Designing an antibody Fv against ribosomal protein L17

An arginine, with its long hydrocarbon stem and charged tip, projects from a helix at the site this antibody faces. The target is 50S ribosomal protein L17 from unclassified Candidatus Peregrinibacteria. All structures and outcomes here are computed, and none has been confirmed by experiment.

Target sequence: MRHRNKVKKLGLRKDHRTALLRNLTTSLILHDKIRTTEARAKVVSARFGRLMNIVQKKEAREAIRMTPKYLSNTDASRKLLEVLKPKYADRQSGFTRITRIGLRDGDKATLVQIELI

Starting antibody Fv: VH: EVQLVESGPALVKPTQTLTLTCSFSGFLIGDFDFSMSWIRQPPGKALEWLALISYHDDTEYITYSSSLKTRLTISKDTSKSQVVLTMTNMDPVDTATYYCARQFHFKTVKLSFLFLWGRGTLVTVSS VL: QPVLTQPPSASGTPGQRVTISCSGSSSNIGSYGVSWYQQVPGTAPKLLIYGNTGRFSGVPDRFSGSKSATSASLAISGLQSEDEADYYCAAGDKSDPDKVVFGGGTKLTVL

Modelled complex:
Amino acid sequence: MRHRNKVKKLGLRKDHRTALLRNLTTSLILHDKIRTTEARAKVVSARFGRLMNIVQKKEAREAIRMTPKYLSNTDASRKLLEVLKPKYADRQSGFTRITRIGLRDGDKATLVQIELI
Amino acid sequence: EVQLVESGPALVKPTQTLTLTCSFSGFLIGDFDFSMSWIRQPPGKALEWLALISYHDDTEYITYSSSLKTRLTISKDTSKSQVVLTMTNMDPVDTATYYCARQFHFKTVKLSFLFLWGRGTLVTVSS
Amino acid sequence: QPVLTQPPSASGTPGQRVTISCSGSSSNIGSYGVSWYQQVPGTAPKLLIYGNTGRFSGVPDRFSGSKSATSASLAISGLQSEDEADYYCAAGDKSDPDKVVFGGGTKLTVL
Repeated sequence: MRHRNKVKKLGLRKDHRTALLRNLTTSLILHDKIRTTEARAKVVSARFGRLMNIVQKKEAREAIRMTPKYLSNTDASRKLLEVLKPKYADRQSGFTRITRIGLRDGDKATLVQIELI
Repeated sequence: EVQLVESGPALVKPTQTLTLTCSFSGFLIGDFDFSMSWIRQPPGKALEWLALISYHDDTEYITYSSSLKTRLTISKDTSKSQVVLTMTNMDPVDTATYYCARQFHFKTVKLSFLFLWGRGTLVTVSS
Repeated sequence: QPVLTQPPSASGTPGQRVTISCSGSSSNIGSYGVSWYQQVPGTAPKLLIYGNTGRFSGVPDRFSGSKSATSASLAISGLQSEDEADYYCAAGDKSDPDKVVFGGGTKLTVL
């Protein structure tokens, strides 16, 4: 019998959370701004900052190879490397702005807009 | 760092075929996944998009302006880092500055824009 | 005849805010992201705004874009003499997703 309760749902939750965060980061890059919960926006902001610092330090070919690990489609990877990287060449942090919109009706989570500066 | 330079004849006679070359350097990311287009501008008039060549997943995609489709051919010469535009049956109304440009085309979010332009080359069509 | 409609001219004084409109249809601006280009006479166009609102690399904060339905707008705040140029809007088109259609251009004069 499998010990499913003992396996710690962290793996399943981590896989779902990782996919969600990858998709949100992809959407931020493609749309320049997205709306989500404050908790998610803060994590997405940190992920984007980490990703930007990686591509700023890597040679172009290496950066291309690494971006699919963080992003869920190639259009986002192309925009990151060809548009956003040169835009932020003189910047090491602070690539996003988070603005509070209000509360979501259902669960009262704080709703925010995260946008690329 | 990345540069686009148009070259071709400054003067073409009516009915002749125009061949324009866009030489590019300094970008390696797009060797296998890039988009490049041609745009023209008659003197004192608006910009007109002509053609796009792009690569995606080792596949070449080409699109032409519908009004000029029968007169245009675009191709890439990988060995020379060049994109070539050919336009047949030139007429004095085709007198314009011709630009090549890098075009982003994001089908998933319906977005396209021209983020890097060459200097342009003036082509005059006259007897 | 350009597909997108812009006023042929606009003007303002230094420090003023000026807007340039761009009118299209559901097949272009209504469905696709808008970009804006600046062309100083005798030079190639330069990208200012992509995706309705995104500022391209090196573009000052005083340039901003917006879109509502089938119309778009470029705003220039704190107008400066070097902003005197021709301005073009552009978008994709449903007839062919790879295609770019331009506006007729707006000549901005700084008085």

The prefixes H: and L: mark the antibody's heavy and light chains, and target residues, such as that arginine, Arg78, have no prefix. Numbering is sequential along each chain. At the start, the CDR-H3 loop meets His31, Asp75, Arg78, Glu82 and Val83, while CDR-H1 reaches Ile64. The light chain covers Asp32, Lys79, Val83, Pro86 and Lys87. Each variant is made from the best design so far and compared with it.

1. True or false: changing L:glycine 54 to leucine strengthens predicted binding. False; it gets weaker, and glycine stays. This CDR-L2 glycine only grazes Asp32, and with leucine the complex cannot be placed reliably. A bulky, greasy side chain may be a poor neighbour for that carboxylate.

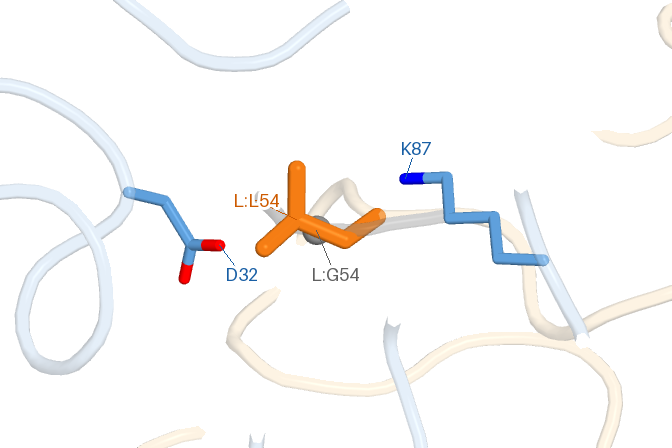
L:glycine 54 to leucine, with the old side chain in gray, the new one in orange and target residues Asp32 and Lys87 in blue. Here and below, any dashes link polar atoms that lie close in one sampled model; the discussion ignores those that don't recur across predictions.

2. Does changing H:phenylalanine 115 to tyrosine leave predicted binding unchanged? Yes, essentially, so the replacement is not kept. The CDR-H3 phenylalanine just brushes Glu82, whereas tyrosine rests against it and forms a hydrogen bond. The new bond may only repay the cost of taking both polar groups away from water.

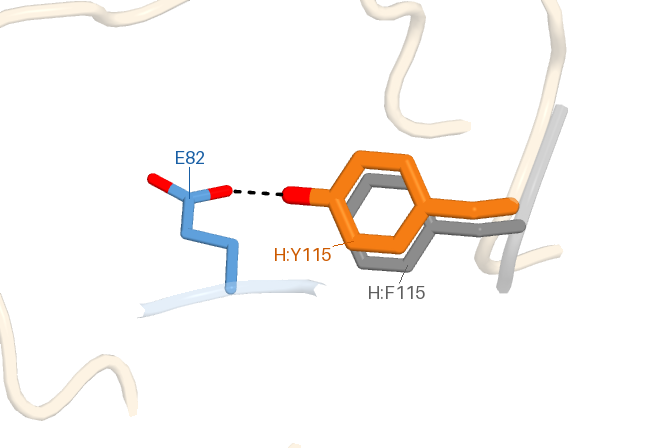
H:phenylalanine 115 to tyrosine, beside target Glu82.

3. Does the H:phenylalanine 104 to arginine variant outperform the best design so far? No, it is predicted to bind less well and is dropped. The CDR-H3 ring lies against Arg78, while the variant yields no dependable binding geometry. Repulsion between the two arginines is a plausible cause.

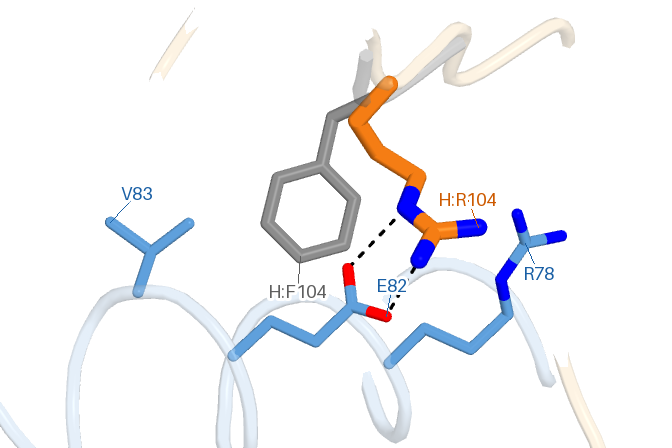
H:phenylalanine 104 to arginine, with target Arg78, Glu82 and Val83.

4. True or false: changing H:phenylalanine 34 to leucine strengthens modelled binding. False; it is essentially unchanged, and phenylalanine remains. Either side chain at this CDR-H1 position makes only glancing contact with Arg78, which suggests that the interface draws little from the ring.

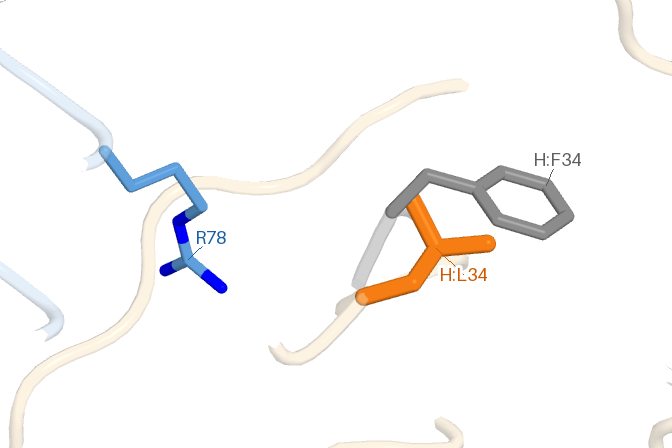
H:phenylalanine 34 to leucine, near target Arg78.

5. Does changing H:phenylalanine 104 to methionine leave binding unchanged? No, predicted binding goes up, and methionine is carried forward. It preserves the ring's contact with Arg78 and also reaches Glu82. A flexible, uncharged chain probably fits along the stems of these long residues better than a rigid ring, without the charge that arginine brings.

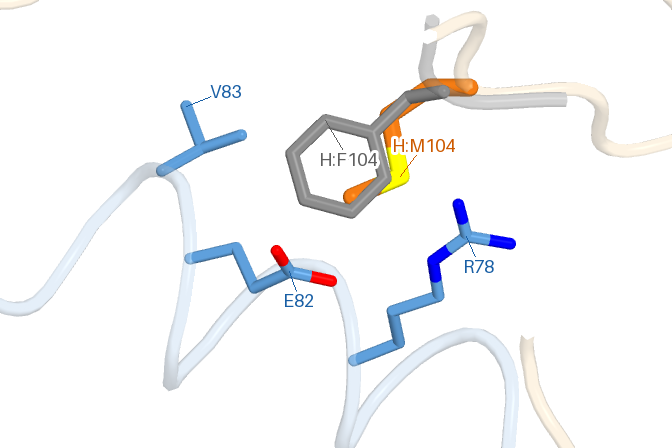
H:phenylalanine 104 to methionine, with target Arg78, Glu82 and Val83.

6. Does the H:aspartate 58 to lysine variant outperform the best design so far? Yes, it is computed to bind better, and lysine is kept. Neither residue at this CDR-H2 position holds a lasting contact with the target, so the contacts do not explain the gain from reversing the charge.

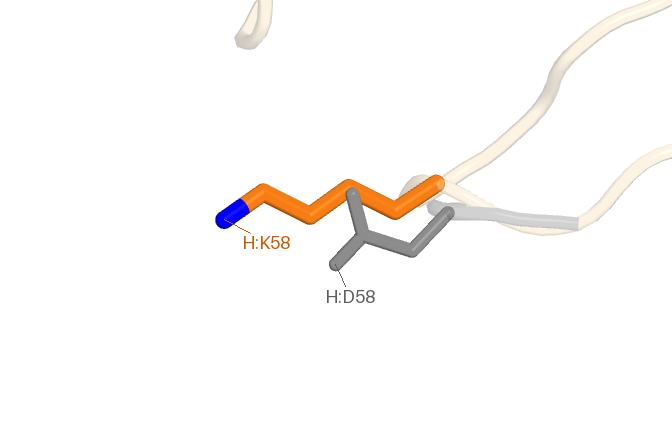
H:aspartate 58 to lysine, with no target residue close enough to be drawn.

7. True or false: changing H:phenylalanine 27 to valine strengthens predicted binding. False; it stays about level, and the variant is set aside. The CDR-H1 ring leans on Ala60. The shorter valine loses that contact, but neighbouring H:Leu28 takes it up, so one hydrophobic side chain may be standing in for another.

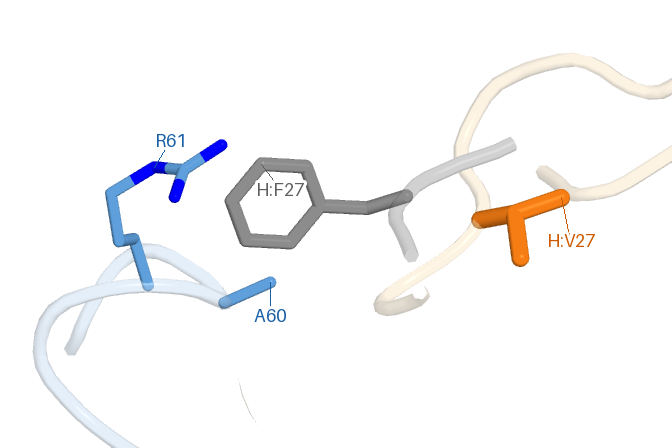
H:phenylalanine 27 to valine, with target Ala60 and Arg61.

8. Does changing H:phenylalanine 106 to asparagine leave binding unchanged? No, predicted binding falls sharply, and phenylalanine stays. In the best design so far, this CDR-H3 ring nestles among Leu30, Asp75 and Lys79. With asparagine, no trustworthy arrangement of the complex emerges. A small polar amide probably cannot replace the ring's broad contact with the leucine and the lysine stem.

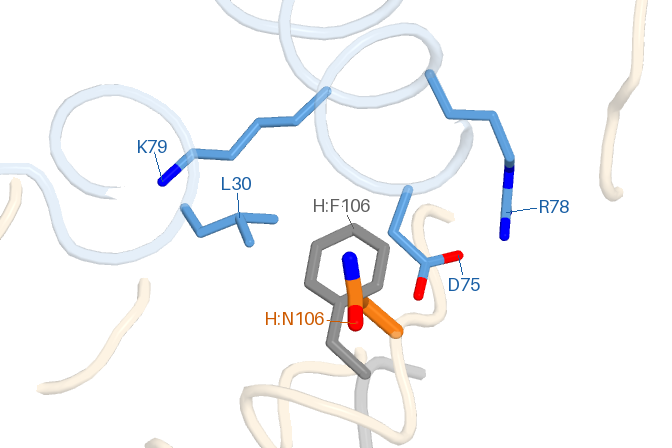
H:phenylalanine 106 to asparagine, with target Leu30, Asp75, Arg78 and Lys79.

9. Does the H:phenylalanine 32 to proline variant outperform the best design so far? No, its modelled binding is weaker, and it is discarded. This CDR-H1 phenylalanine spans Ile64, Ser77, Arg78, Leu81 and Glu82, whereas proline keeps no consistent hold on the target. Uncovering the hydrophobic Ile64 and Leu81 is a likely cost, and proline may also bend the loop.

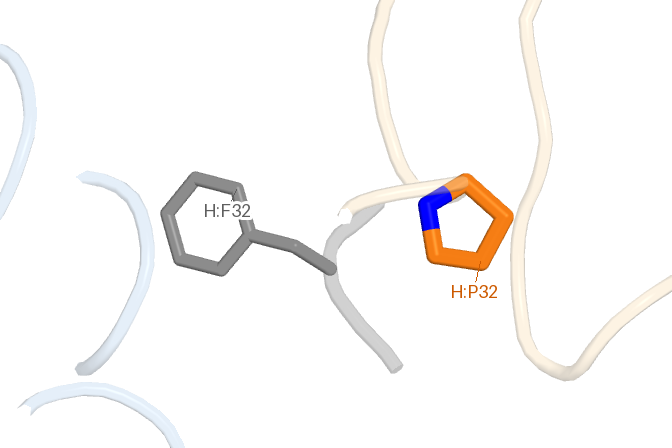
H:phenylalanine 32 to proline, with the old binder laid onto the new pose and no target residue near enough to be drawn.

10. True or false: changing H:phenylalanine 106 to arginine strengthens predicted binding. False; it gets much weaker, and the replacement is rejected. The ring's fit against Leu30, Asp75 and Lys79 gives way to a complex too uncertain to interpret. Arginine could in principle pair with Asp75, but its charge probably sits badly beside Leu30 and Lys79.

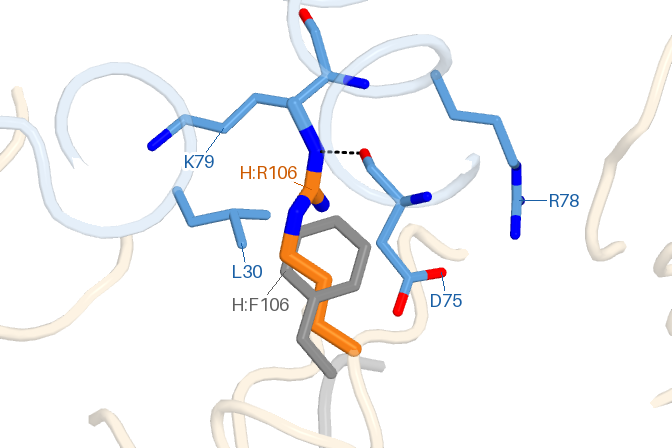
H:phenylalanine 106 to arginine, with target Leu30, Asp75, Arg78 and Lys79.

11. Does changing H:serine 35 to glutamine leave binding unchanged? No, computed binding rises, and glutamine joins the design. The short CDR-H1 serine hardly reaches Arg78, while glutamine lies against it. The extra length appears to close a gap, and a neutral amide is a suitable neighbour for the arginine's charged tip.

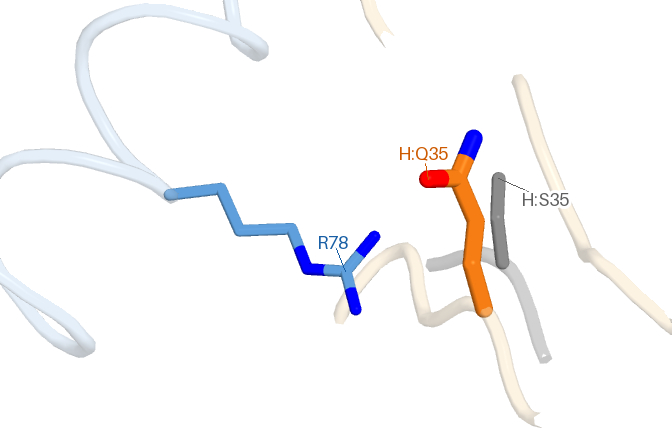
H:serine 35 to glutamine, beside target Arg78.

12. Does the H:valine 109 to methionine variant outperform the best design so far? No, it underperforms in predicted binding, so valine remains. Both side chains touch Leu30 and His31 from CDR-H3, leaving the loss unexplained by contacts. The compact, branched valine may fit more neatly or steady the loop.

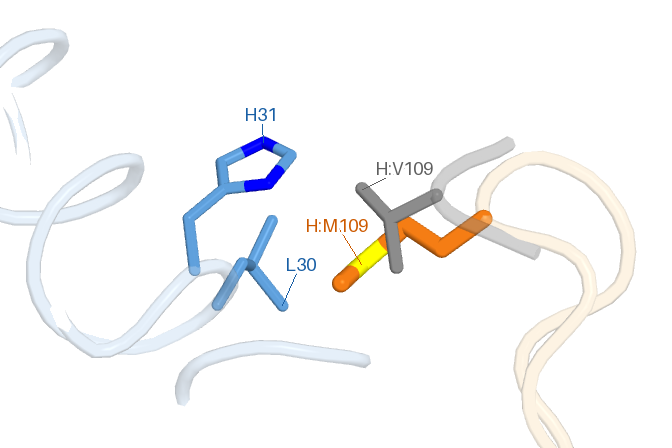
H:valine 109 to methionine, with target Leu30 and His31.

13. True or false: changing H:phenylalanine 106 to histidine strengthens modelled binding. False; it drops steeply, and histidine is not kept. The new ring touches Asp75 and hydrogen-bonds to it, but gives up Leu30 and Lys79. Elsewhere, H:Met104 loses contact with Glu82, L:Tyr50 loses its packing against Asp32 while gaining a hydrogen bond to Lys87, and L:Ser57 settles against Pro86. The added bonds apparently cannot make up for the lost nonpolar contact.

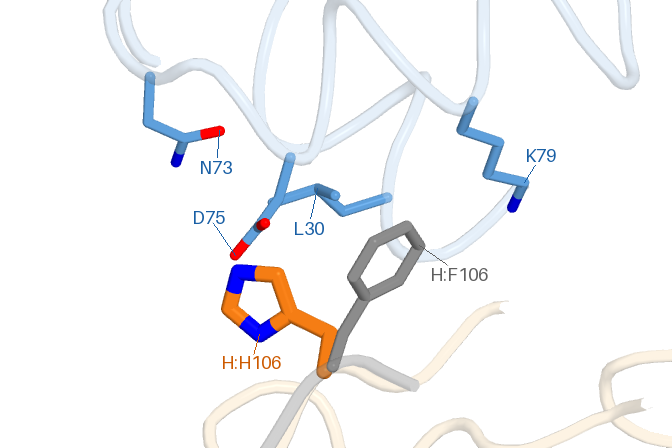
H:phenylalanine 106 to histidine, with target Leu30, Asn73, Asp75 and Lys79.

14. Does changing L:serine 57 to asparagine leave predicted binding unchanged? Yes, more or less, and serine stays. The CDR-L2 serine hydrogen-bonds to the backbone of Pro86 and touches Lys87. Asparagine rests against both but lacks the bond, in what looks like an even trade.

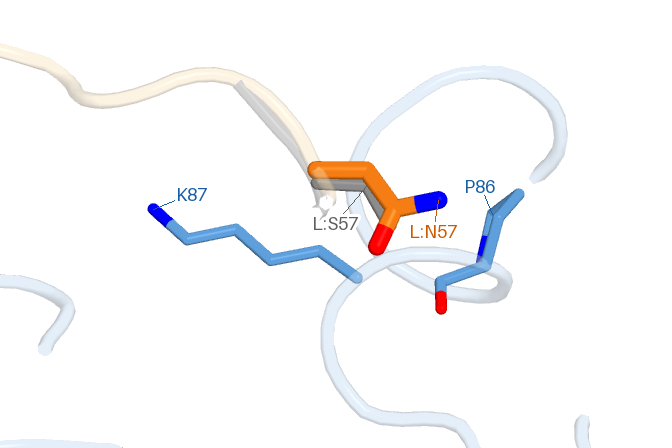
L:serine 57 to asparagine, with target Pro86 and Lys87.

15. Does the H:phenylalanine 106 to glycine variant outperform the best design so far? No, it is expected to bind more weakly and is dropped. Glycine loses Leu30 and Lys79 and only skims Asp75. However, Asp75 gains hydrogen bonds to the backbone of H:Lys107 and to both the backbone and side chain of H:Thr108. Glycine may let the loop rearrange, which could explain why it costs less than asparagine, arginine or histidine.

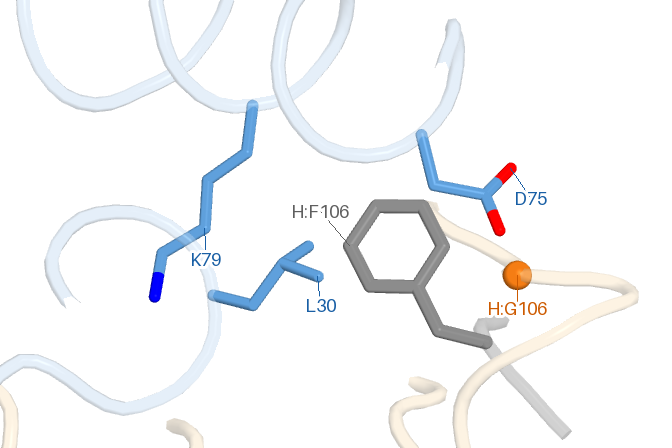
H:phenylalanine 106 to glycine, with target Leu30, Asp75 and Lys79.

16. True or false: changing H:methionine 104 to phenylalanine, the starting residue, strengthens predicted binding. False; it gets far weaker, and methionine is retained. Methionine here contacts Arg78, Glu82 and Val83, and the ring touches all of these plus Lys79, so the contacts alone do not explain the loss. As in variant 5, an adaptable shape seems to suit this spot.

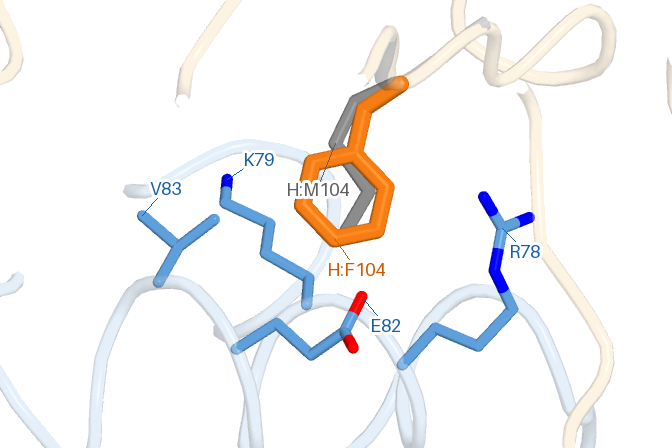
H:methionine 104 to phenylalanine, with target Arg78, Lys79, Glu82 and Val83.

17. Does changing L:glycine 54 to serine leave binding unchanged? No, predicted binding improves, and serine is kept. Where glycine scarcely meets Asp32, serine forms a hydrogen bond to it, although L:Ser57 loses its bond to the Pro86 backbone. A small hydroxyl group likely suits the carboxylate in a way that the larger, nonpolar leucine does not.

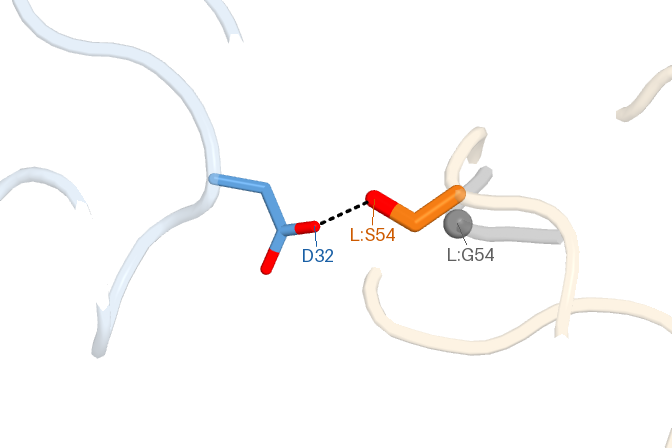
L:glycine 54 to serine, beside target Asp32.

The best design overall is variant 17, which carries H:serine 35 to glutamine, H:aspartate 58 to lysine, H:phenylalanine 104 to methionine and L:glycine 54 to serine. It is predicted to bind far better than the starting antibody, and its interface is modelled with confidence.

Final antibody Fv: VH: EVQLVESGPALVKPTQTLTLTCSFSGFLIGDFDFQMSWIRQPPGKALEWLALISYHDKTEYITYSSSLKTRLTISKDTSKSQVVLTMTNMDPVDTATYYCARQMHFKTVKLSFLFLWGRGTLVTVSS VL: QPVLTQPPSASGTPGQRVTISCSGSSSNIGSYGVSWYQQVPGTAPKLLIYGNTSRFSGVPDRFSGSKSATSASLAISGLQSEDEADYYCAAGDKSDPDKVVFGGGTKLTVL

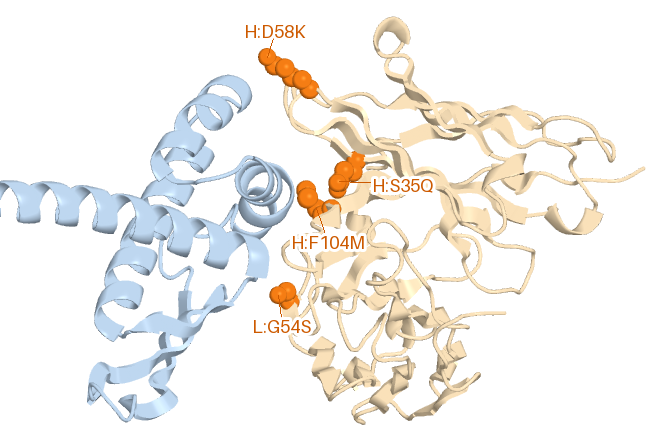
The whole final complex, with the target in pale blue, the binder in pale orange and the side chains that differ from the start as orange spheres.

What does this target want from a binder? The predictions favor nonpolar side chains laid along the helical stretch from Asp75 to Val83, despite its many charges. H:Phe106 bridges Leu30, Asp75 and Lys79 and beats every replacement tried. H:Phe32 covers Ile64, Arg78, Leu81 and Glu82. Flexible H:Met104 is preferred along Arg78, Lys79, Glu82 and Val83, and compact H:Val109 beside Leu30 and His31.

Around this core, the predictions favor neutral polar side chains of suitable reach: in the final model, H:Gln35 hydrogen-bonds to Arg78 and L:Ser54 to Asp32. They also prefer H:Lys58 to aspartate, for no reason visible in the contacts. The salt bridge from H:Arg102 to Glu82 and the hydrogen bonds from H:Asp33 to Thr74 and L:Tyr50 to Asp32 belong to the interface too, though no variant replaces those residues.

The predictions argue against giving up the rings of H:Phe106 or H:Phe32, putting arginine or phenylalanine in place of H:Met104, lengthening H:Val109 to methionine, or setting leucine in place of L:Ser54. An extra hydrogen bond or contact is not enough in itself to improve expected binding, especially when it comes at the cost of nonpolar packing.